Mutations in a nanobody against the molecular chaperone DnaK

Target, DnaK (possibly a single domain of it): MADSDRVRELLHAEDAATRRLIATLSSDIKDLSAAREGDNSDDEHDPEGSTLAFERSQADTLLRQSEERLIAIAEAEQRLERGTFGICTLCGNPIPEVRLEIRPYAPTCVACAS

Starting nanobody, numbered sequentially along the chain: QVQLQESGGGLVQAGGSLRLSCAASGYTDSINAMGWYRQAPGKEREFVAAIDSNGRTKYADSVKGRFTISRDNAKNTVYLQMNSLKPEDTAVYYCAAVTVYRPSEQYWGQGTQVTVSS

Co-folded model of the target and the binder:
Amino acid sequence: MADSDRVRELLHAEDAATRRLIATLSSDIKDLSAAREGDNSDDEHDPEGSTLAFERSQADTLLRQSEERLIAIAEAEQRLERGTFGICTLCGNPIPEVRLEIRPYAPTCVACAS
Amino acid sequence: QVQLQESGGGLVQAGGSLRLSCAASGYTDSINAMGWYRQAPGKEREFVAAIDSNGRTKYADSVKGRFTISRDNAKNTVYLQMNSLKPEDTAVYYCAAVTVYRPSEQYWGQGTQVTVSS
């Protein structure tokens, strides 16, 4: 990374994109729950209910992943403030620039990521 | 050691297209992520595009919608399709890579010149 202003820009863009995704997923889950409420319990042969359940489960998973990303972004902002951004939190080696361009919130190098 | 070989640069008219390639060779290793940077004379090197082994891509704002990065994992090769080229895209383009086995090192190619005329 060239400087801290660029890193802040990357983290801010990732935060904004993640919050937009969370808003969309929350709305989708609400809509899917409303559609299921009026129909599914009385119809044992309801393929649309089964499709809606799958779609909701997928949206729930993506929502949890997105919420975890916001936490990781906030932690990366703290590392930037402390002057430790770009240093793997487990092994202490520098994290390569290409990895941080793709995942600016990453706390670890690839070898230390689980 | 990983060695990176860029190709596909050259001179092109504004509005034209070029496709850059970067092949990784050397010691056997698994490439985790690859990307492109560029440097115009008198300017700092800047990020252009990157792709990881999961297919997640990132682009600099100045190239979004015009450039496409892709990867052939079997050949450890990354491509940069550059469309609608502008004179401000003129630079030396450098390939970069990170491997699974040496995840703290970023490897660099020697660069390939792209020149976009008027």

All structures and binding effects described here are computed, and none is measured.

1. I51V/P103F likely leaves complex formation unaffected. In the binder, it trims a methyl group from a CDR2 side chain and trades a rigid CDR3 proline for an aromatic ring. Neither this candidate nor the starting nanobody can be placed reliably on the target, so there are no contacts to compare. The starting sequence remains the baseline.

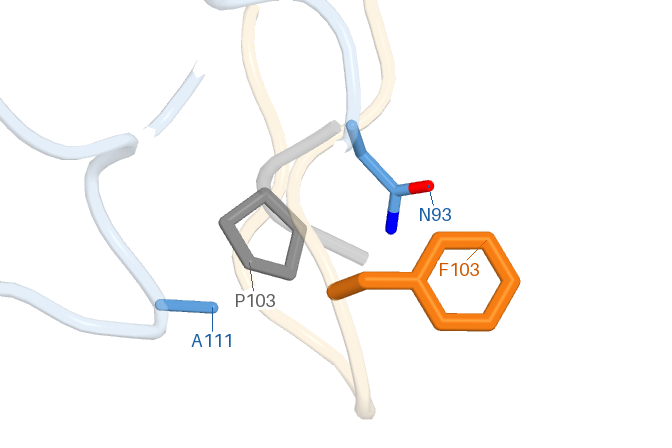
P103F near target N93 and A111, with the old binder overlaid on the new pose, the old side chain gray, the new one orange and target residues blue. Only one of the repeated predictions is pictured each time, with dashes for its possible hydrogen bonds; a bond that most other predictions lack is treated as absent in the text.

2. G35T/V100I is predicted to be affinity-lowering. It adds a branched side chain at the end of CDR1 and slightly enlarges a hydrophobic one in CDR3. The binding mode stays uncertain, so we cannot tell whether either addition gets in the way.

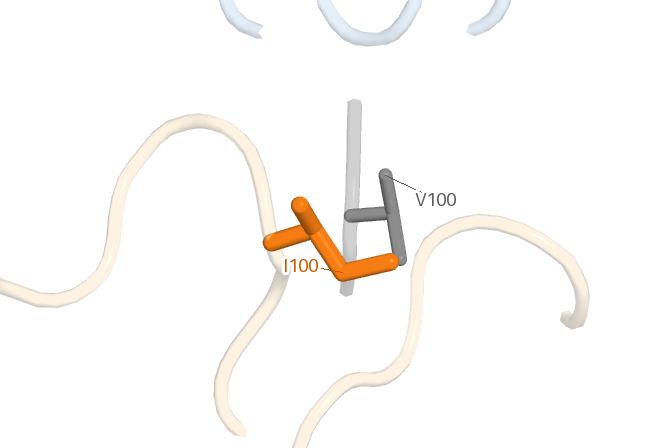
V100I, with the old binder overlaid on the new pose and no target residue near enough to draw.

3. Benchmarked against the baseline, A33L/G35S ranks lower for predicted binding. Both mutations enlarge very small CDR1 residues. Crowding is conceivable, but there is no trustworthy geometry to check it against.

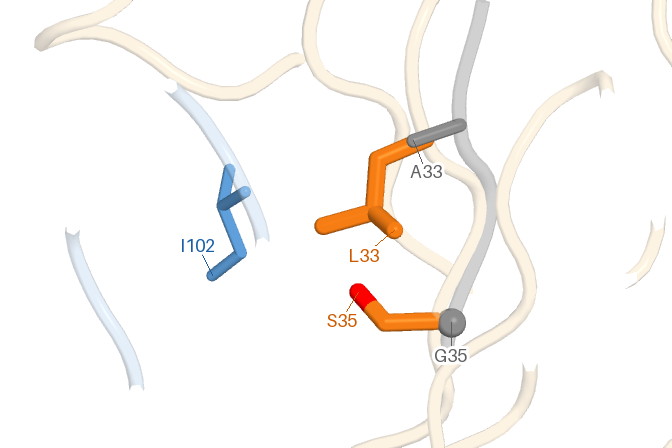
A33L/G35S near target I102, with the old binder overlaid on the new pose.

4. The computed binding outcome for D52N, relative to the baseline, is a loss. The complex is still poorly defined, but this is an informative single mutation: asparagine keeps roughly the shape of aspartate while giving up its charge. I infer that an acid is useful at this CDR2 position.

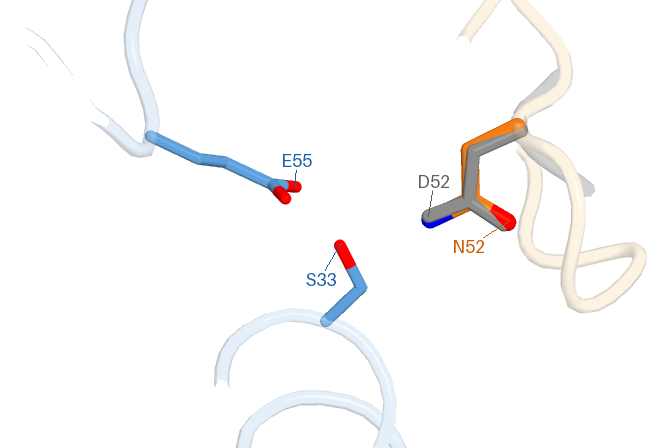
D52N near target S33 and E55, with the old binder overlaid on the new pose.

5. D52Q/R56Y likely disfavors complex formation. CDR2 loses both an acid and a base, receiving an amide and an aromatic ring. The result agrees with D52N, although the tyrosine could also contribute, and the placement is too uncertain to decide.

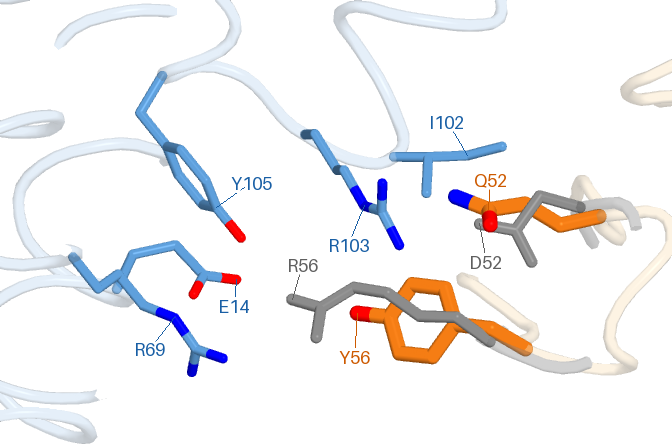
D52Q/R56Y with target E14, R69, I102, R103 and Y105.

6. N32K comes out of the prediction as affinity-lowering. A long, positively charged side chain replaces a short, neutral one in CDR1. The loss belongs to this mutation alone, but without dependable contacts its cause is unknown.

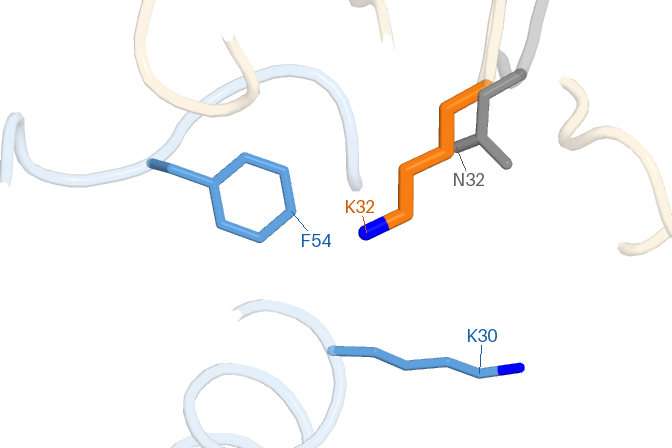
N32K near target K30 and F54, with the old binder overlaid on the new pose.

7. Set against the baseline, D52N/N54S ranks lower for modelled binding. Again no convincing complex emerges. D52N is already unfavorable by itself, so all we learn about the nearby serine is that it does not rescue it.

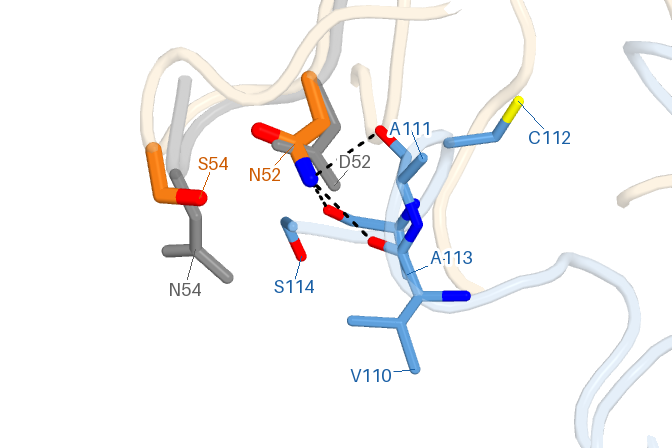
D52N/N54S near target V110 through S114, with the old binder overlaid on the new pose.

8. For G35E/S104T, the predicted outcome against the baseline is a loss. It puts an acid in CDR1 and adds a methyl group in CDR3, with the docking still unresolved. Threonine, serine and glutamate have now each replaced binder G35 in a losing candidate. That may reflect a need for glycine, but each came with a second mutation.

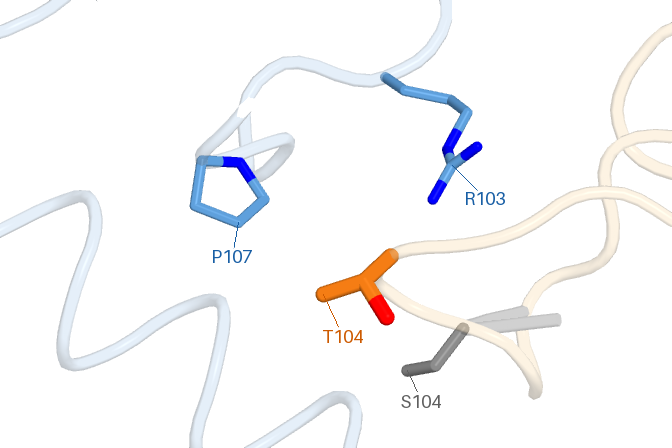
S104T near target R103 and P107, with the old binder overlaid on the new pose.

9. A50R/N54G likely works against complex formation. CDR2 gains a bulky cation at one position and loses a side chain at another. No reliable interface is available to apportion the effect.

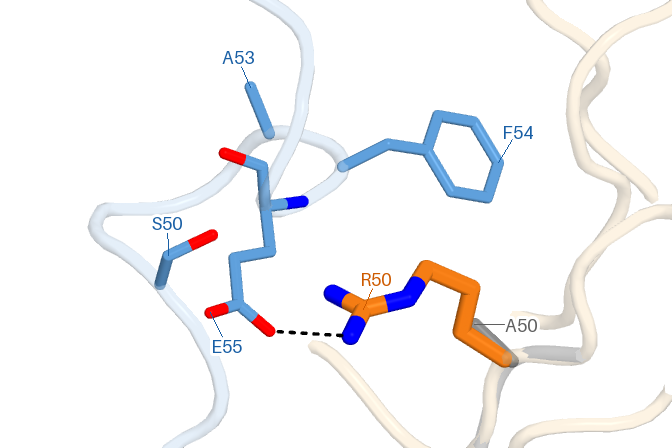
A50R near target S50, A53, F54 and E55, with the old binder overlaid on the new pose.

10. D52G/R56K is modelled as affinity-lowering. Lysine preserves the positive charge at binder position 56, while glycine removes the acid at 52. This fits the other losses at 52, though the orientation on the target remains in doubt. The baseline is still the starting sequence.

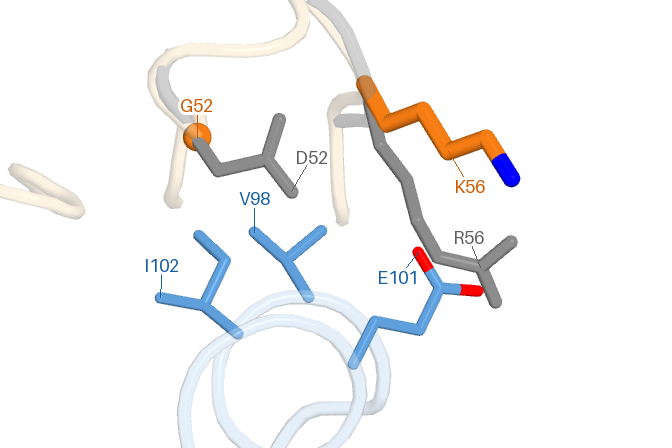
D52G/R56K near target V98, E101 and I102, with the old binder overlaid on the new pose.

11. Compared with the baseline, N54D ranks far higher for predicted binding. We now have a credible complex, in which binder D54 forms a salt bridge with R103 in a target loop. Asparagine and aspartate are nearly the same size, so the added negative charge is the probable cause. N54D becomes the baseline.

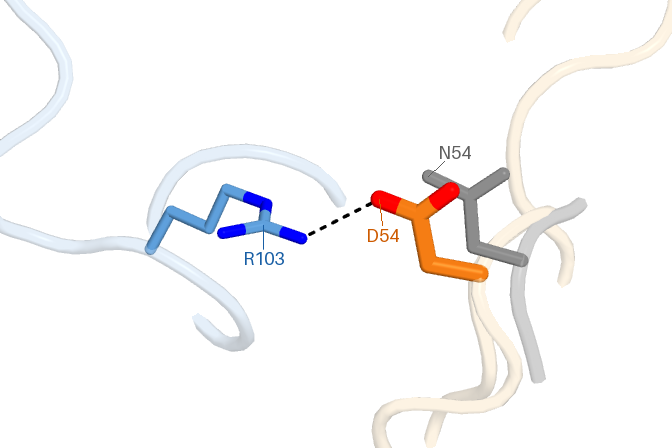
N54D with target R103.

12. The computed outcome for I51A/D52E, against this baseline, is a gain. Binder residue 51 only grazes target I102, before and after. Binder D52 already lies against I102 and pairs with target R103; E52 keeps both interactions and also packs against the arginine. The longer acid plausibly fits better, although its effect cannot be separated from that of I51A. Elsewhere, binder R56 trades a hydrogen bond to the target I102 backbone for one to target Y105, binder V100 meets target A111, and binder K58 loses its salt bridge to target E14. Both mutations are carried forward.

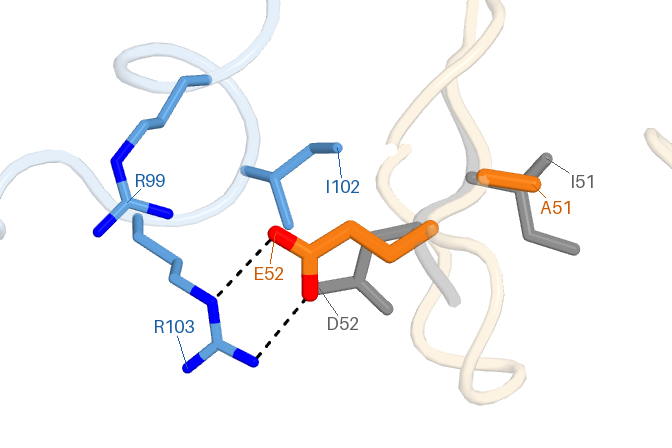
I51A/D52E with target R99, I102 and R103.

13. A33P/S104E likely favors complex formation. Binder A33 only brushes V98 and I102 on a target helix, whereas P33 sits against both and against R99. The proline ring offers more nonpolar surface and may also stiffen CDR1. In CDR3, residue 104 shifts its contact from target P94 to N93, with no salt bridge. Binder R56 switches its hydrogen bond back from Y105 to the I102 backbone, and binder N32 loses contact with target V110. The proline has the clearer structural rationale, but neither mutation is tested alone. Both join the baseline.

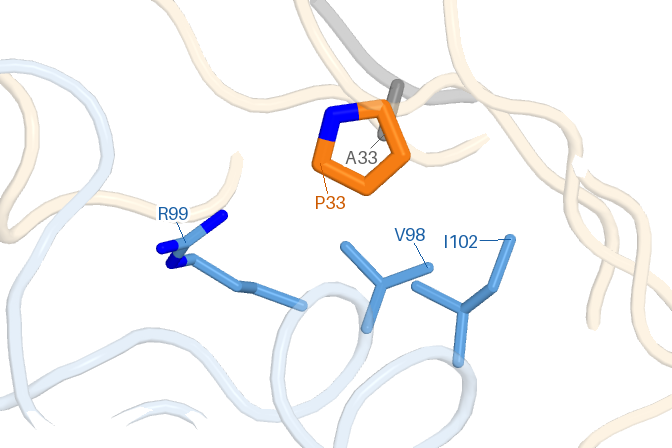
A33P with target V98, R99 and I102.

14. E52Q/R56W is predicted to be strongly affinity-lowering. In the baseline, binder E52 pairs with target R103, while binder R56 forms a salt bridge with target E14, hydrogen-bonds to the I102 backbone and rests against I102 and R103. Neither replacement can make a salt bridge, and the complex is no longer well defined. R56 does sit close to the like charges of target R69 and R103, but any relief from removing it appears to be outweighed.

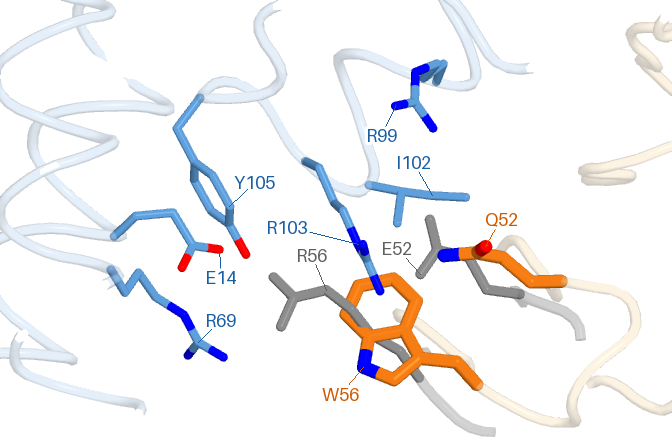
E52Q/R56W with target E14, R69, R99, I102, R103 and Y105.

15. Next to the baseline, E52Q/R56N ranks far lower for computed binding. This time the pose survives, so we can see what goes missing. Binder Q52 still contacts target I102, but has only a hydrogen bond to R103 in place of the salt bridge and packing. The short N56 scarcely reaches I102 and loses the arginine's other interactions, including the salt bridge to target E14. A new contact between binder V98 and target V110 does not compensate. The lost ion pairs are a likely explanation, though their separate contributions are unknown.

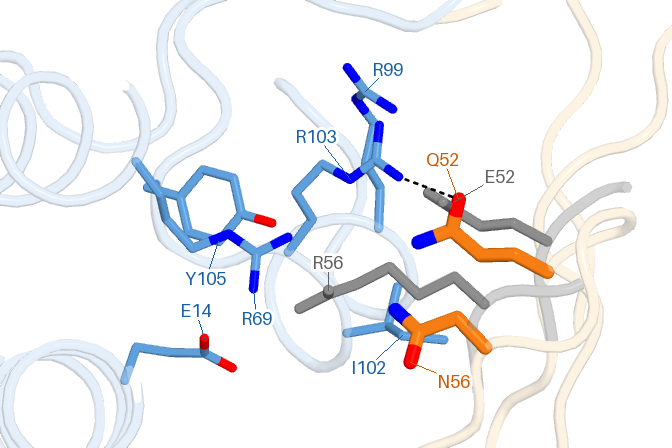
E52Q/R56N with target E14, R69, R99, I102, R103 and Y105.

16. The predicted outcome for E52I/T57N, relative to the baseline, is a large loss. The candidate cannot be docked with confidence. Binder T57 makes only a glancing contact with target I102, so I suspect the change at 52: isoleucine might suit I102 but offers nothing to the charge of R103. This happens with R56 intact, and every candidate lacking an acid at 52 has fared worse.

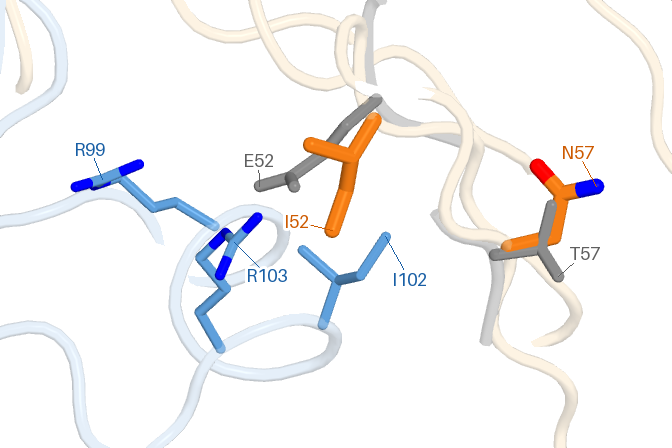
E52I/T57N near target R99, I102 and R103, with the candidate overlaid on the baseline's pose.

17. V98S/E104S likely disfavors complex formation by a wide margin. The contacts do little to explain this. Binder S98 still touches target P96, and the restored S104 keeps N93 and regains P94. Serine may be a poorer partner than valine for a proline ring, or the glutamate may matter more than its contacts suggest. The baseline stands.

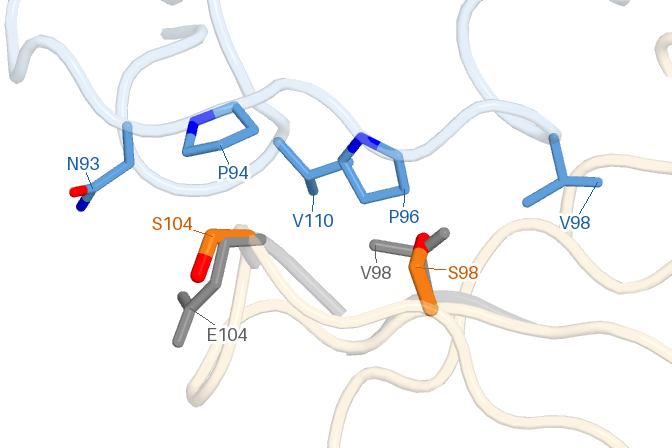
V98S/E104S with target N93, P94, P96, V98 and V110.

The best design overall is candidate 13, which carries A33P/I51A/D52E/N54D/S104E. Its predicted binding is far better than that of the start, and its interface is modelled with moderate confidence.

Final sequence: QVQLQESGGGLVQAGGSLRLSCAASGYTDSINPMGWYRQAPGKEREFVAAAESDGRTKYADSVKGRFTISRDNAKNTVYLQMNSLKPEDTAVYYCAAVTVYRPEEQYWGQGTQVTVSS

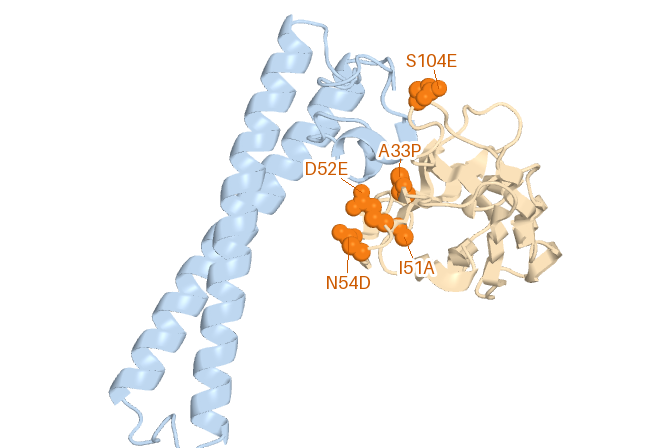
The final complex, with the target pale blue, the binder pale orange and side chains that differ from the start as orange spheres.

The predictions favor, above all, acids at binder positions 52 and 54 to engage target R103. Aspartate at 54 and the need for an acid at 52 are both supported by single mutations, while glutamate at 52 arrives together with alanine at 51. Arginine appears to suit binder position 56, where it reaches target E14 and the I102 backbone.

Next to these charges, the models favor compact nonpolar side chains against the target helix bearing V98 and I102, supplied by binder P33 and A50. Binder Y37 and Q106 hydrogen-bond to the backbone around target V98, and binder F47 and K58 engage target E101, though none of these four is varied. In CDR3, binder V98 covers target P96, binder V100 and P103 lie against the target's C109 to A111 stretch, and binder E104 meets target N93.

The clearest thing to avoid is a neutral residue at binder position 52, followed by lysine at 32. Replacing binder G35 or R56, putting arginine at 50, or placing serines at 98 and 104 also accompanies weaker predicted binding, but that evidence comes only from paired mutations.